Student: The target is protein S100-A1-like, from Selachii: MSFELSQVNCALQTLLKVFKDAASSDNDKTTLNRKELYDLIQNQLPSIVQDDFDERFEGFYSCLEGGSNSKVNFKEFMCLLATIVVCREEQS

The starting minibinder is: SPALSFSEAQRIGARRARAFLRENGIDEEDVRRLLASFIDSDDDDEVFFFVAGAIAAFFEGDLARAQ

The predicted pose of the binder on its target:
């Protein structure tokens, strides 16, 4: 299989668009609140949503300084996705 | 099931992303340059963990099916 730098860029641009579209629903167009982030993942990234997702999602917020009231930027969104995937791979 | 800490997941994910890029002949410097338009970071583990998320989302099929 051939995997190219352009595919990394395509994935990043697509994730950024999905994030920005979700963030555009409030005054702060660069961050998501907890409900917006949860809804984004449920609607747009269903393969991420499995049995342990709610536990991982809660754990993510416990690491943020503002807790459940934290606004999540694009970098933190990507870190959440990567964390879920890495933890799943270590379990199987 | 045991959960990894964020810092452990970051190190593992970054290592896996770099290995995957190397296996596919993708220069890490080109990736760092690309990522500069997405995040402002000088921490390689953070940068390549970010890449791990993008790769995983692509290969888990959500984005590929949507495209």

Tutor: Every structure and every shift in binding here is a computational prediction, unconfirmed by measurement.

Student: Would the Ala66→Leu variant be preferred over the starting binder for engaging the target?

Tutor: No; neither is predicted to bind better. In the binder's fourth helix, Ala66 has no lasting contact, while leucine reaches target Thr14, Val18 and Gln44. Binder Asp62 loses its packing against target Pro46, perhaps offsetting that gain. The starting design stays.

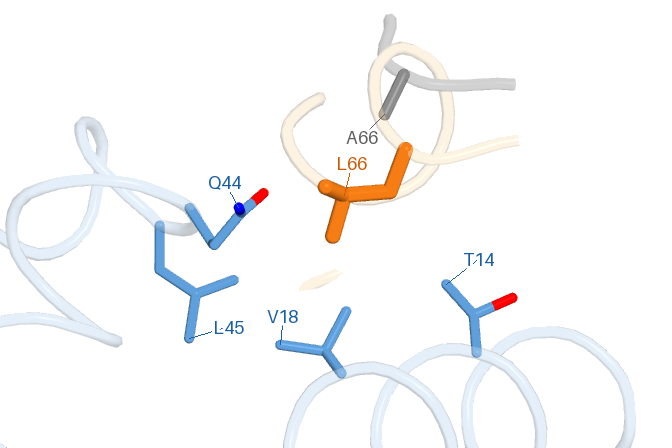
Ala66→Leu, with the old side chain in gray, the new in orange, and target Thr14, Val18, Gln44 and Leu45 in blue. Only one of the repeated predictions is pictured each time, with dashes for its possible hydrogen bonds; some don't hold up in repeat predictions, and the text doesn't count them.

Student: Were the binder to carry Gly13→Leu/Phe59→Leu, how would it fare?

Tutor: Far worse, by prediction. Gly13, in the first helix, grazes target Val86, and Phe59, in the third, rests against target Met1 and Phe3. The variant cannot be placed reliably, so its contacts are unknown. Crowding at position 13 or lost aromatic packing at 59 could be responsible.

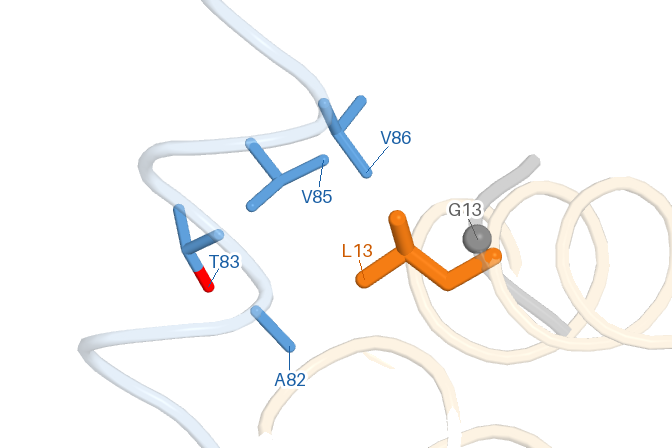
Gly13→Leu beside target Ala82, Thr83, Val85 and Val86.

Student: Does Gly13→Thr/Glu60→Tyr favour or disfavour binding?

Tutor: It disfavours predicted binding. Thr13 packs against target Val86. In the third helix, Glu60 only brushes target Ser47, whereas tyrosine makes a backbone hydrogen bond to it and lies against both it and Val85. However, binder Leu4 loses target Cys87 and Glu90, and binder Phe6 loses Cys79. The local gains may come at the expense of the binder's N-terminal end.

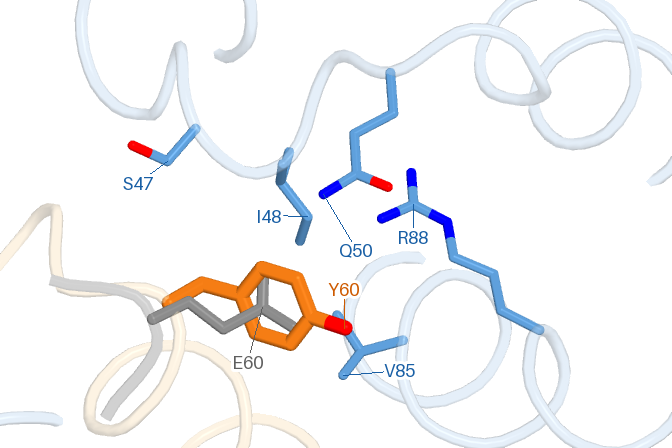
Glu60→Tyr near target Ser47, Ile48, Val85 and Arg88.

Student: Is binding preserved in the Phe50→Glu/Asp62→Thr variant?

Tutor: No, it's predicted to fall sharply. Phe50, in the third helix, sits among target Leu12, Phe74, Lys75 and Met78. Asp62, in the fourth, lies along target Leu45, Pro46 and Ser47, hydrogen bonding to the serine's side chain and backbone. No dependable arrangement emerges for the variant. A charge in a largely hydrophobic patch could be costly, as could disturbing those bonds.

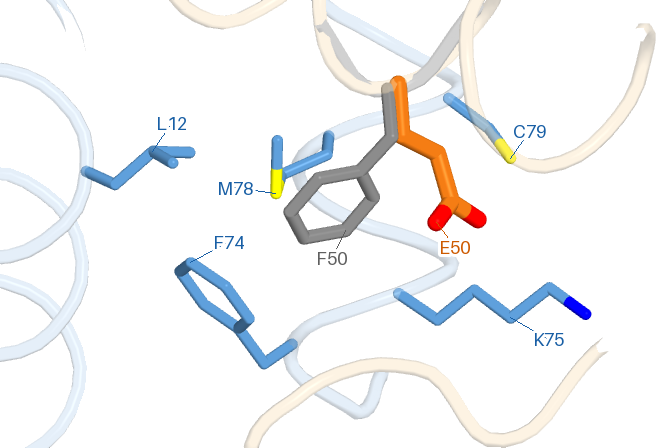
Fhe50→Glu among target Leu12, Phe74, Lys75, Met78 and Cys79.

Student: Is Ala3→Leu/Ala57→Val an upgrade?

Tutor: Yes, a predicted upgrade, and both substitutions carry forward. In the opening loop, Leu3 skims target Gln91, where alanine had no regular partner. In the third helix, Val57 meets target Leu15, as alanine did. Binder Phe49 gains target Val86, while binder Phe50 trades Leu12 and Phe74 for Cys79. The helix may sit more snugly, but neither substitution can be credited alone.

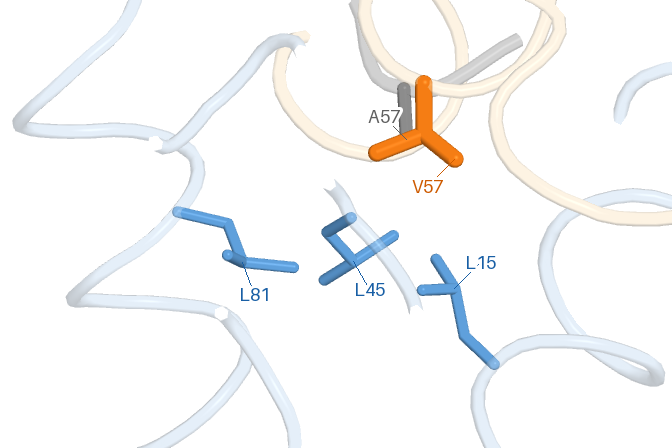
Ala57→Val with target Leu15, Leu45 and Leu81.

Student: Would Asp62→Leu be preferred over the best design so far?

Tutor: No, it is expected to bind far worse. Leucine touches target Ile48 but gives up the packing along Leu45 to Ser47 and the hydrogen bonds to Ser47. Binder Phe20, Asn24 and Ile26 also leave target Phe3. This suggests that aspartate provides a polar anchor that a hydrocarbon side chain cannot replace.

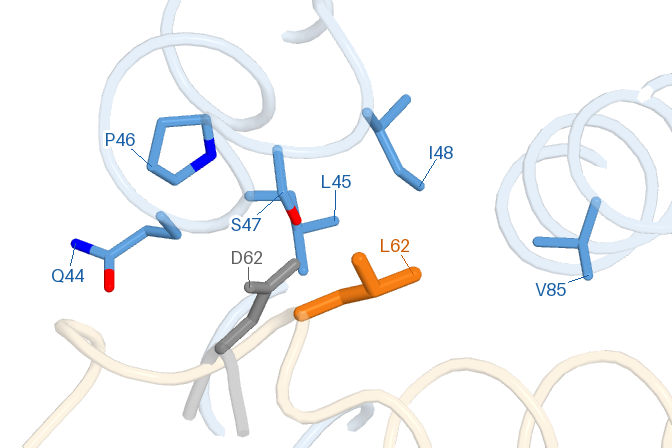
Asp62→Leu beside target Leu45, Pro46, Ser47 and Ile48.

Student: Were the binder to carry Asn24→Trp, how would it compare?

Tutor: It is predicted to be on par, so it isn't kept. This first-helix position switches from target Phe3 to Glu4. Binder Phe20 and Ile26 also lose Phe3, while binder Phe50 regains target Leu12 and Phe74. The larger ring seems to redistribute contacts without net benefit.

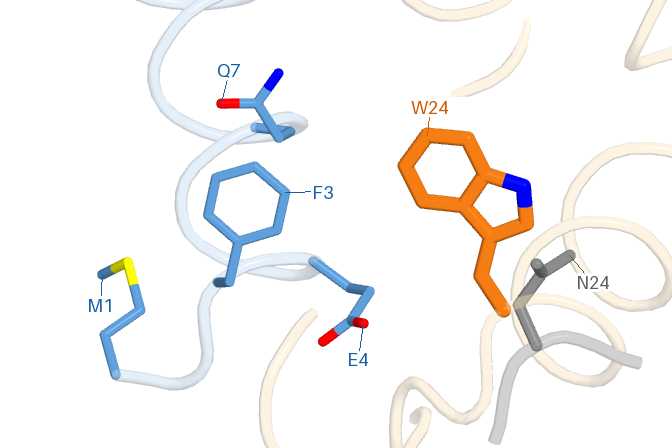
Asn24→Trp near target Met1, Phe3, Glu4 and Gln7.

Student: Comment on whether Arg65→Ser favours or disfavours binding.

Tutor: It does neither in the predictions, and arginine stays. Neither residue at this fourth-helix position consistently touches the target, which may explain the tolerance. Binder Val57 loses target Leu15 without evident cost.

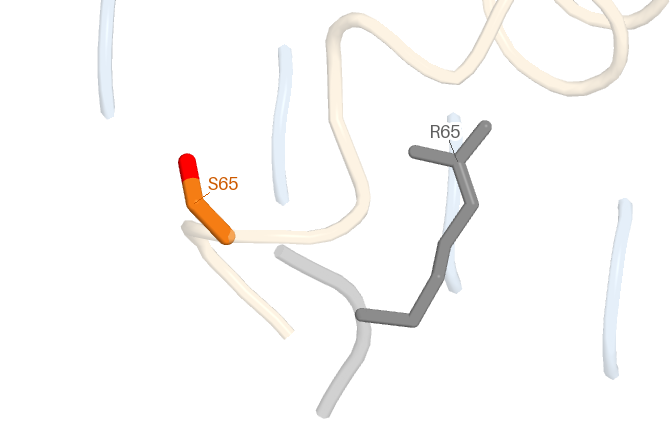
Arg65→Ser, with the old binder overlaid on the new pose and no target residue close enough to draw.

Student: Is binding preserved with Phe58→Lys?

Tutor: No, computed binding is reduced. Phe58, in the third helix, lies against target Phe3 and Gln7. Lysine hydrogen bonds to Gln7 and reaches target Ala11, but loses Phe3, as do binder Phe20, Asn24 and Ile26. A new hydrogen bond apparently cannot repay the lost aromatic packing.

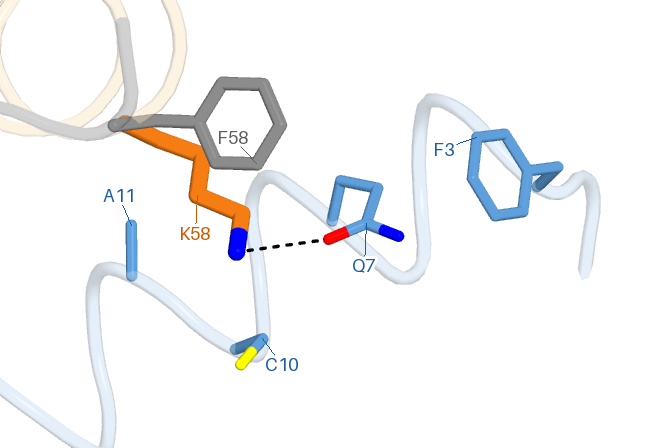
Phe58→Lys with target Phe3, Gln7, Cys10 and Ala11.

Student: Is Phe38→Trp/Arg65→Leu an upgrade?

Tutor: No, a large predicted downgrade. In the second helix, tryptophan keeps phenylalanine's target partners, Leu12, Gln13, Leu16 and Phe74, while Leu65 just grazes target Thr14. Elsewhere, binder Phe50 regains target Leu12 and Phe74, but binder Leu34 loses Leu12 and binder Phe49 loses Val86. The bigger ring may displace its neighbours, though these contacts don't clearly explain so large a drop.

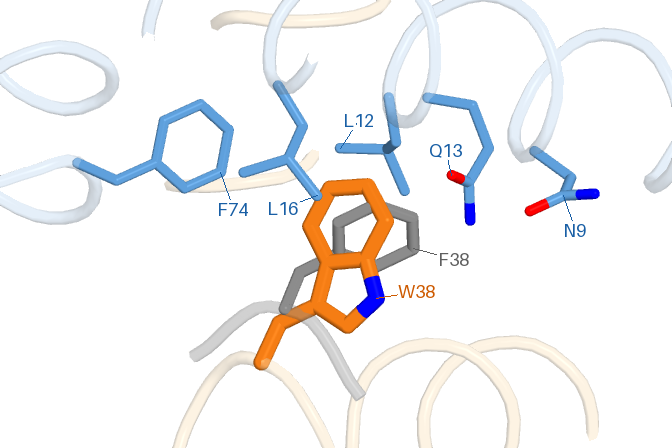
Phe38→Trp among target Leu12, Gln13, Leu16 and Phe74.

Student: Would Ile39→Val be preferred over the best design so far?

Tutor: Yes, it is predicted to bind better and is kept. In the loop between the second and third helices, isoleucine contacts target Lys75, while valine contacts both Lys75 and Phe74. Being one carbon smaller may let it settle closer while staying branched and hydrophobic.

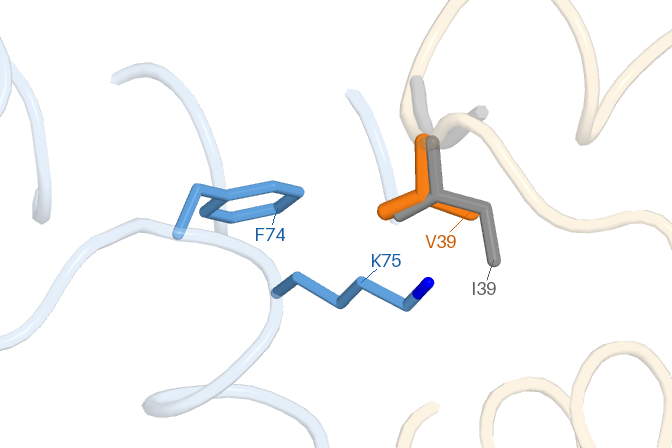
Ile39→Val beside target Phe74 and Lys75.

Student: How would a binder carrying Ala64→Arg/Ala66→Leu fare?

Tutor: Much worse, according to the predictions. In the fourth helix, position 64 has no stable contact before or after, and Leu66 firms up alanine's faint contacts with target Thr14, Val18 and Gln44. Farther away, binder Val39 loses target Phe74 and Lys75, and binder Phe38 loses Gln13. Ala66→Leu alone was neutral, which casts suspicion on arginine or the combination, though that trial used an earlier design.

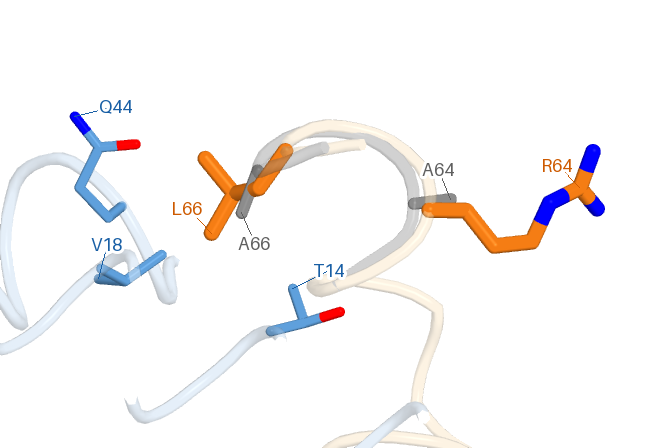
Ala64→Arg/Ala66→Leu with target Thr14, Val18 and Gln44.

Student: Does Asp62→Glu favour or disfavour binding?

Tutor: It disfavours modelled binding. Glutamate keeps the charge but holds no persistent contact, forfeiting aspartate's packing and its hydrogen bonds to target Ser47. Binder Phe58 also shifts from target Phe3 and Gln7 to Thr14 and Leu15. Together with the leucine result, this suggests the site needs aspartate's short reach as well as its polarity.

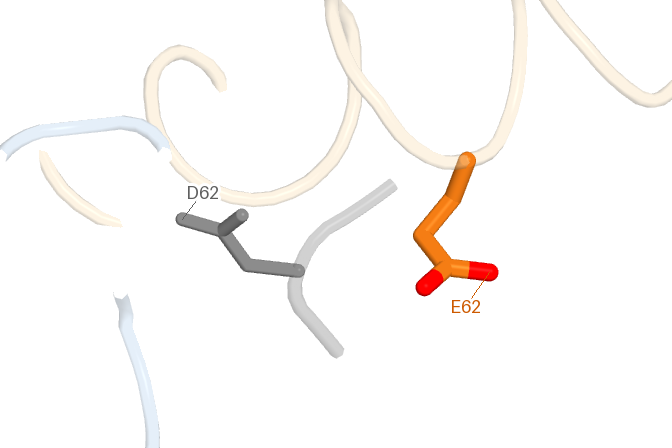
Asp62→Glu, with the old binder superimposed on the new pose and no target residue near enough to show.

Student: Is binding preserved in the Ala52→His/Gly53→Leu variant?

Tutor: Preserved and improved, by prediction, so both carry forward. These third-helix positions previously only brushed target Val85 and Ala82, respectively. Now His52 packs against and hydrogen bonds to target Glu89, while Leu53 nestles among target Leu15, Met78, Leu81 and Ala82. Binder Val39 also gains Met78. Leucine plausibly fills hydrophobic space that glycine left empty, but the trial cannot separate its share from histidine's.

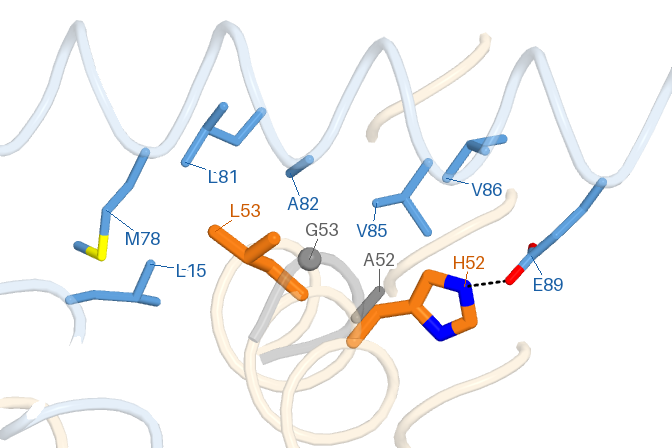
Ala52→His/Gly53→Leu with target Leu15, Met78, Leu81, Ala82 and Glu89.

Student: Is Phe20→Trp/Ile55→Trp an upgrade?

Tutor: No, more of a predicted sidegrade, and it isn't adopted. Phe20, in the first helix, and Ile55, in the third, both contact target Phe3. Trp20 instead meets target Glu4 and Val8, while Trp55 hardly reaches Val8. The added bulk appears merely to exchange partners.

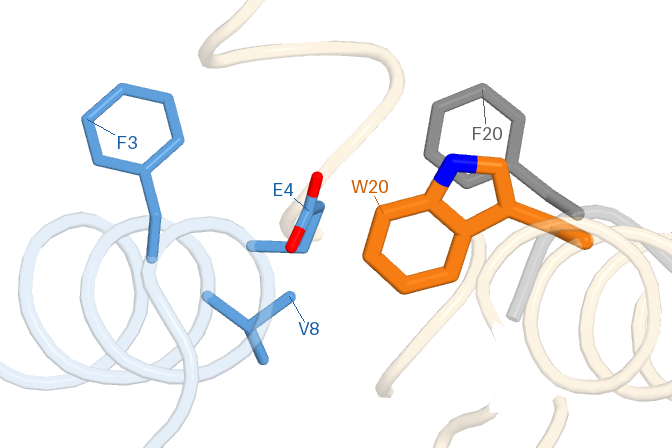
Phe20→Trp near target Phe3, Glu4 and Val8.

Student: Would Leu34→Phe/Phe49→Met be preferred over the best design so far?

Tutor: No, its expected binding is far worse. Leu34, in the second helix, fits among target Leu5, Val8, Asn9 and Leu12; phenylalanine retains only Asn9. In the third helix, Met49 keeps target Ala82 but swaps Thr83 for Cys79. Binder Val39 loses target Phe74 and Met78, and binder Glu60 loses its salt bridge to target Arg88. A rigid ring may fit poorly at 34, although methionine could share the blame.

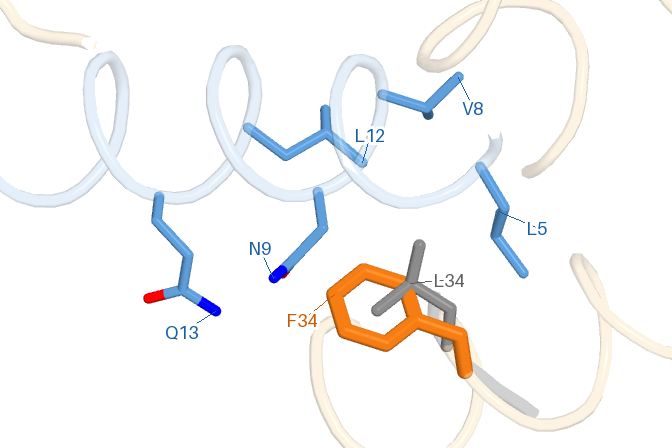
Leu34→Phe beside target Leu5, Val8, Asn9 and Leu12.

Student: Which design is best overall?

Tutor: The one carrying Ala3→Leu/Ile39→Val/Ala52→His/Gly53→Leu/Ala57→Val. It is predicted to bind far better than the start, with a confidently modelled interface. Its sequence is: SPLLSFSEAQRIGARRARAFLRENGIDEEDVRRLLASFVDSDDDDEVFFFVHLAIAVFFEGDLARAQ

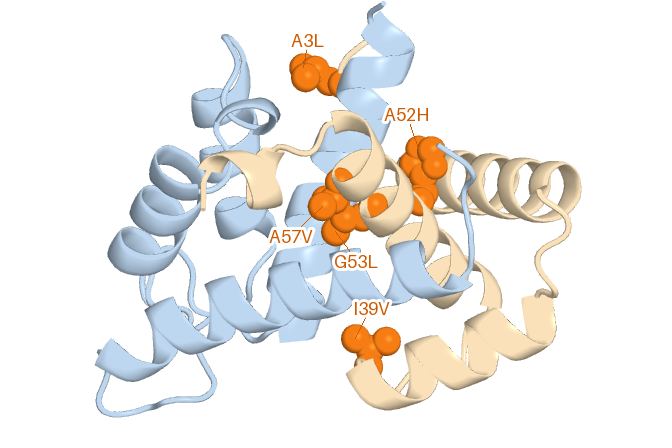
The final complex, with the target pale blue, the binder pale orange and side chains that differ from the start as orange spheres.

Student: What does this target want from a binder?

Tutor: The predictions favour closely fitted hydrophobic side chains along the target's helices: binder Leu34 and Phe38 around target Leu12, a compact Val39 by Phe74, and binder Phe49, Phe50 and Leu53 along the stretch from Lys75 to Thr83. They also favour an aromatic residue at binder position 58, beside target Phe3.

Among polar contacts, binder Asp62 against target Ser47 has the clearest support. Binder His52 adds a hydrogen bond to target Glu89, though its benefit is seen only together with Leu53, just as Leu3 and Val57 are supported only as a pair.

The predictions argue against lengthening Asp62, making it hydrophobic, or putting lysine at 58. Less certainly, because the substitutions came in pairs, they discourage larger residues at binder positions 13, 34 and 38, and charge at 50 or 64. Extra bulk looks most promising where it fills an empty space and leaves the existing anchors in place.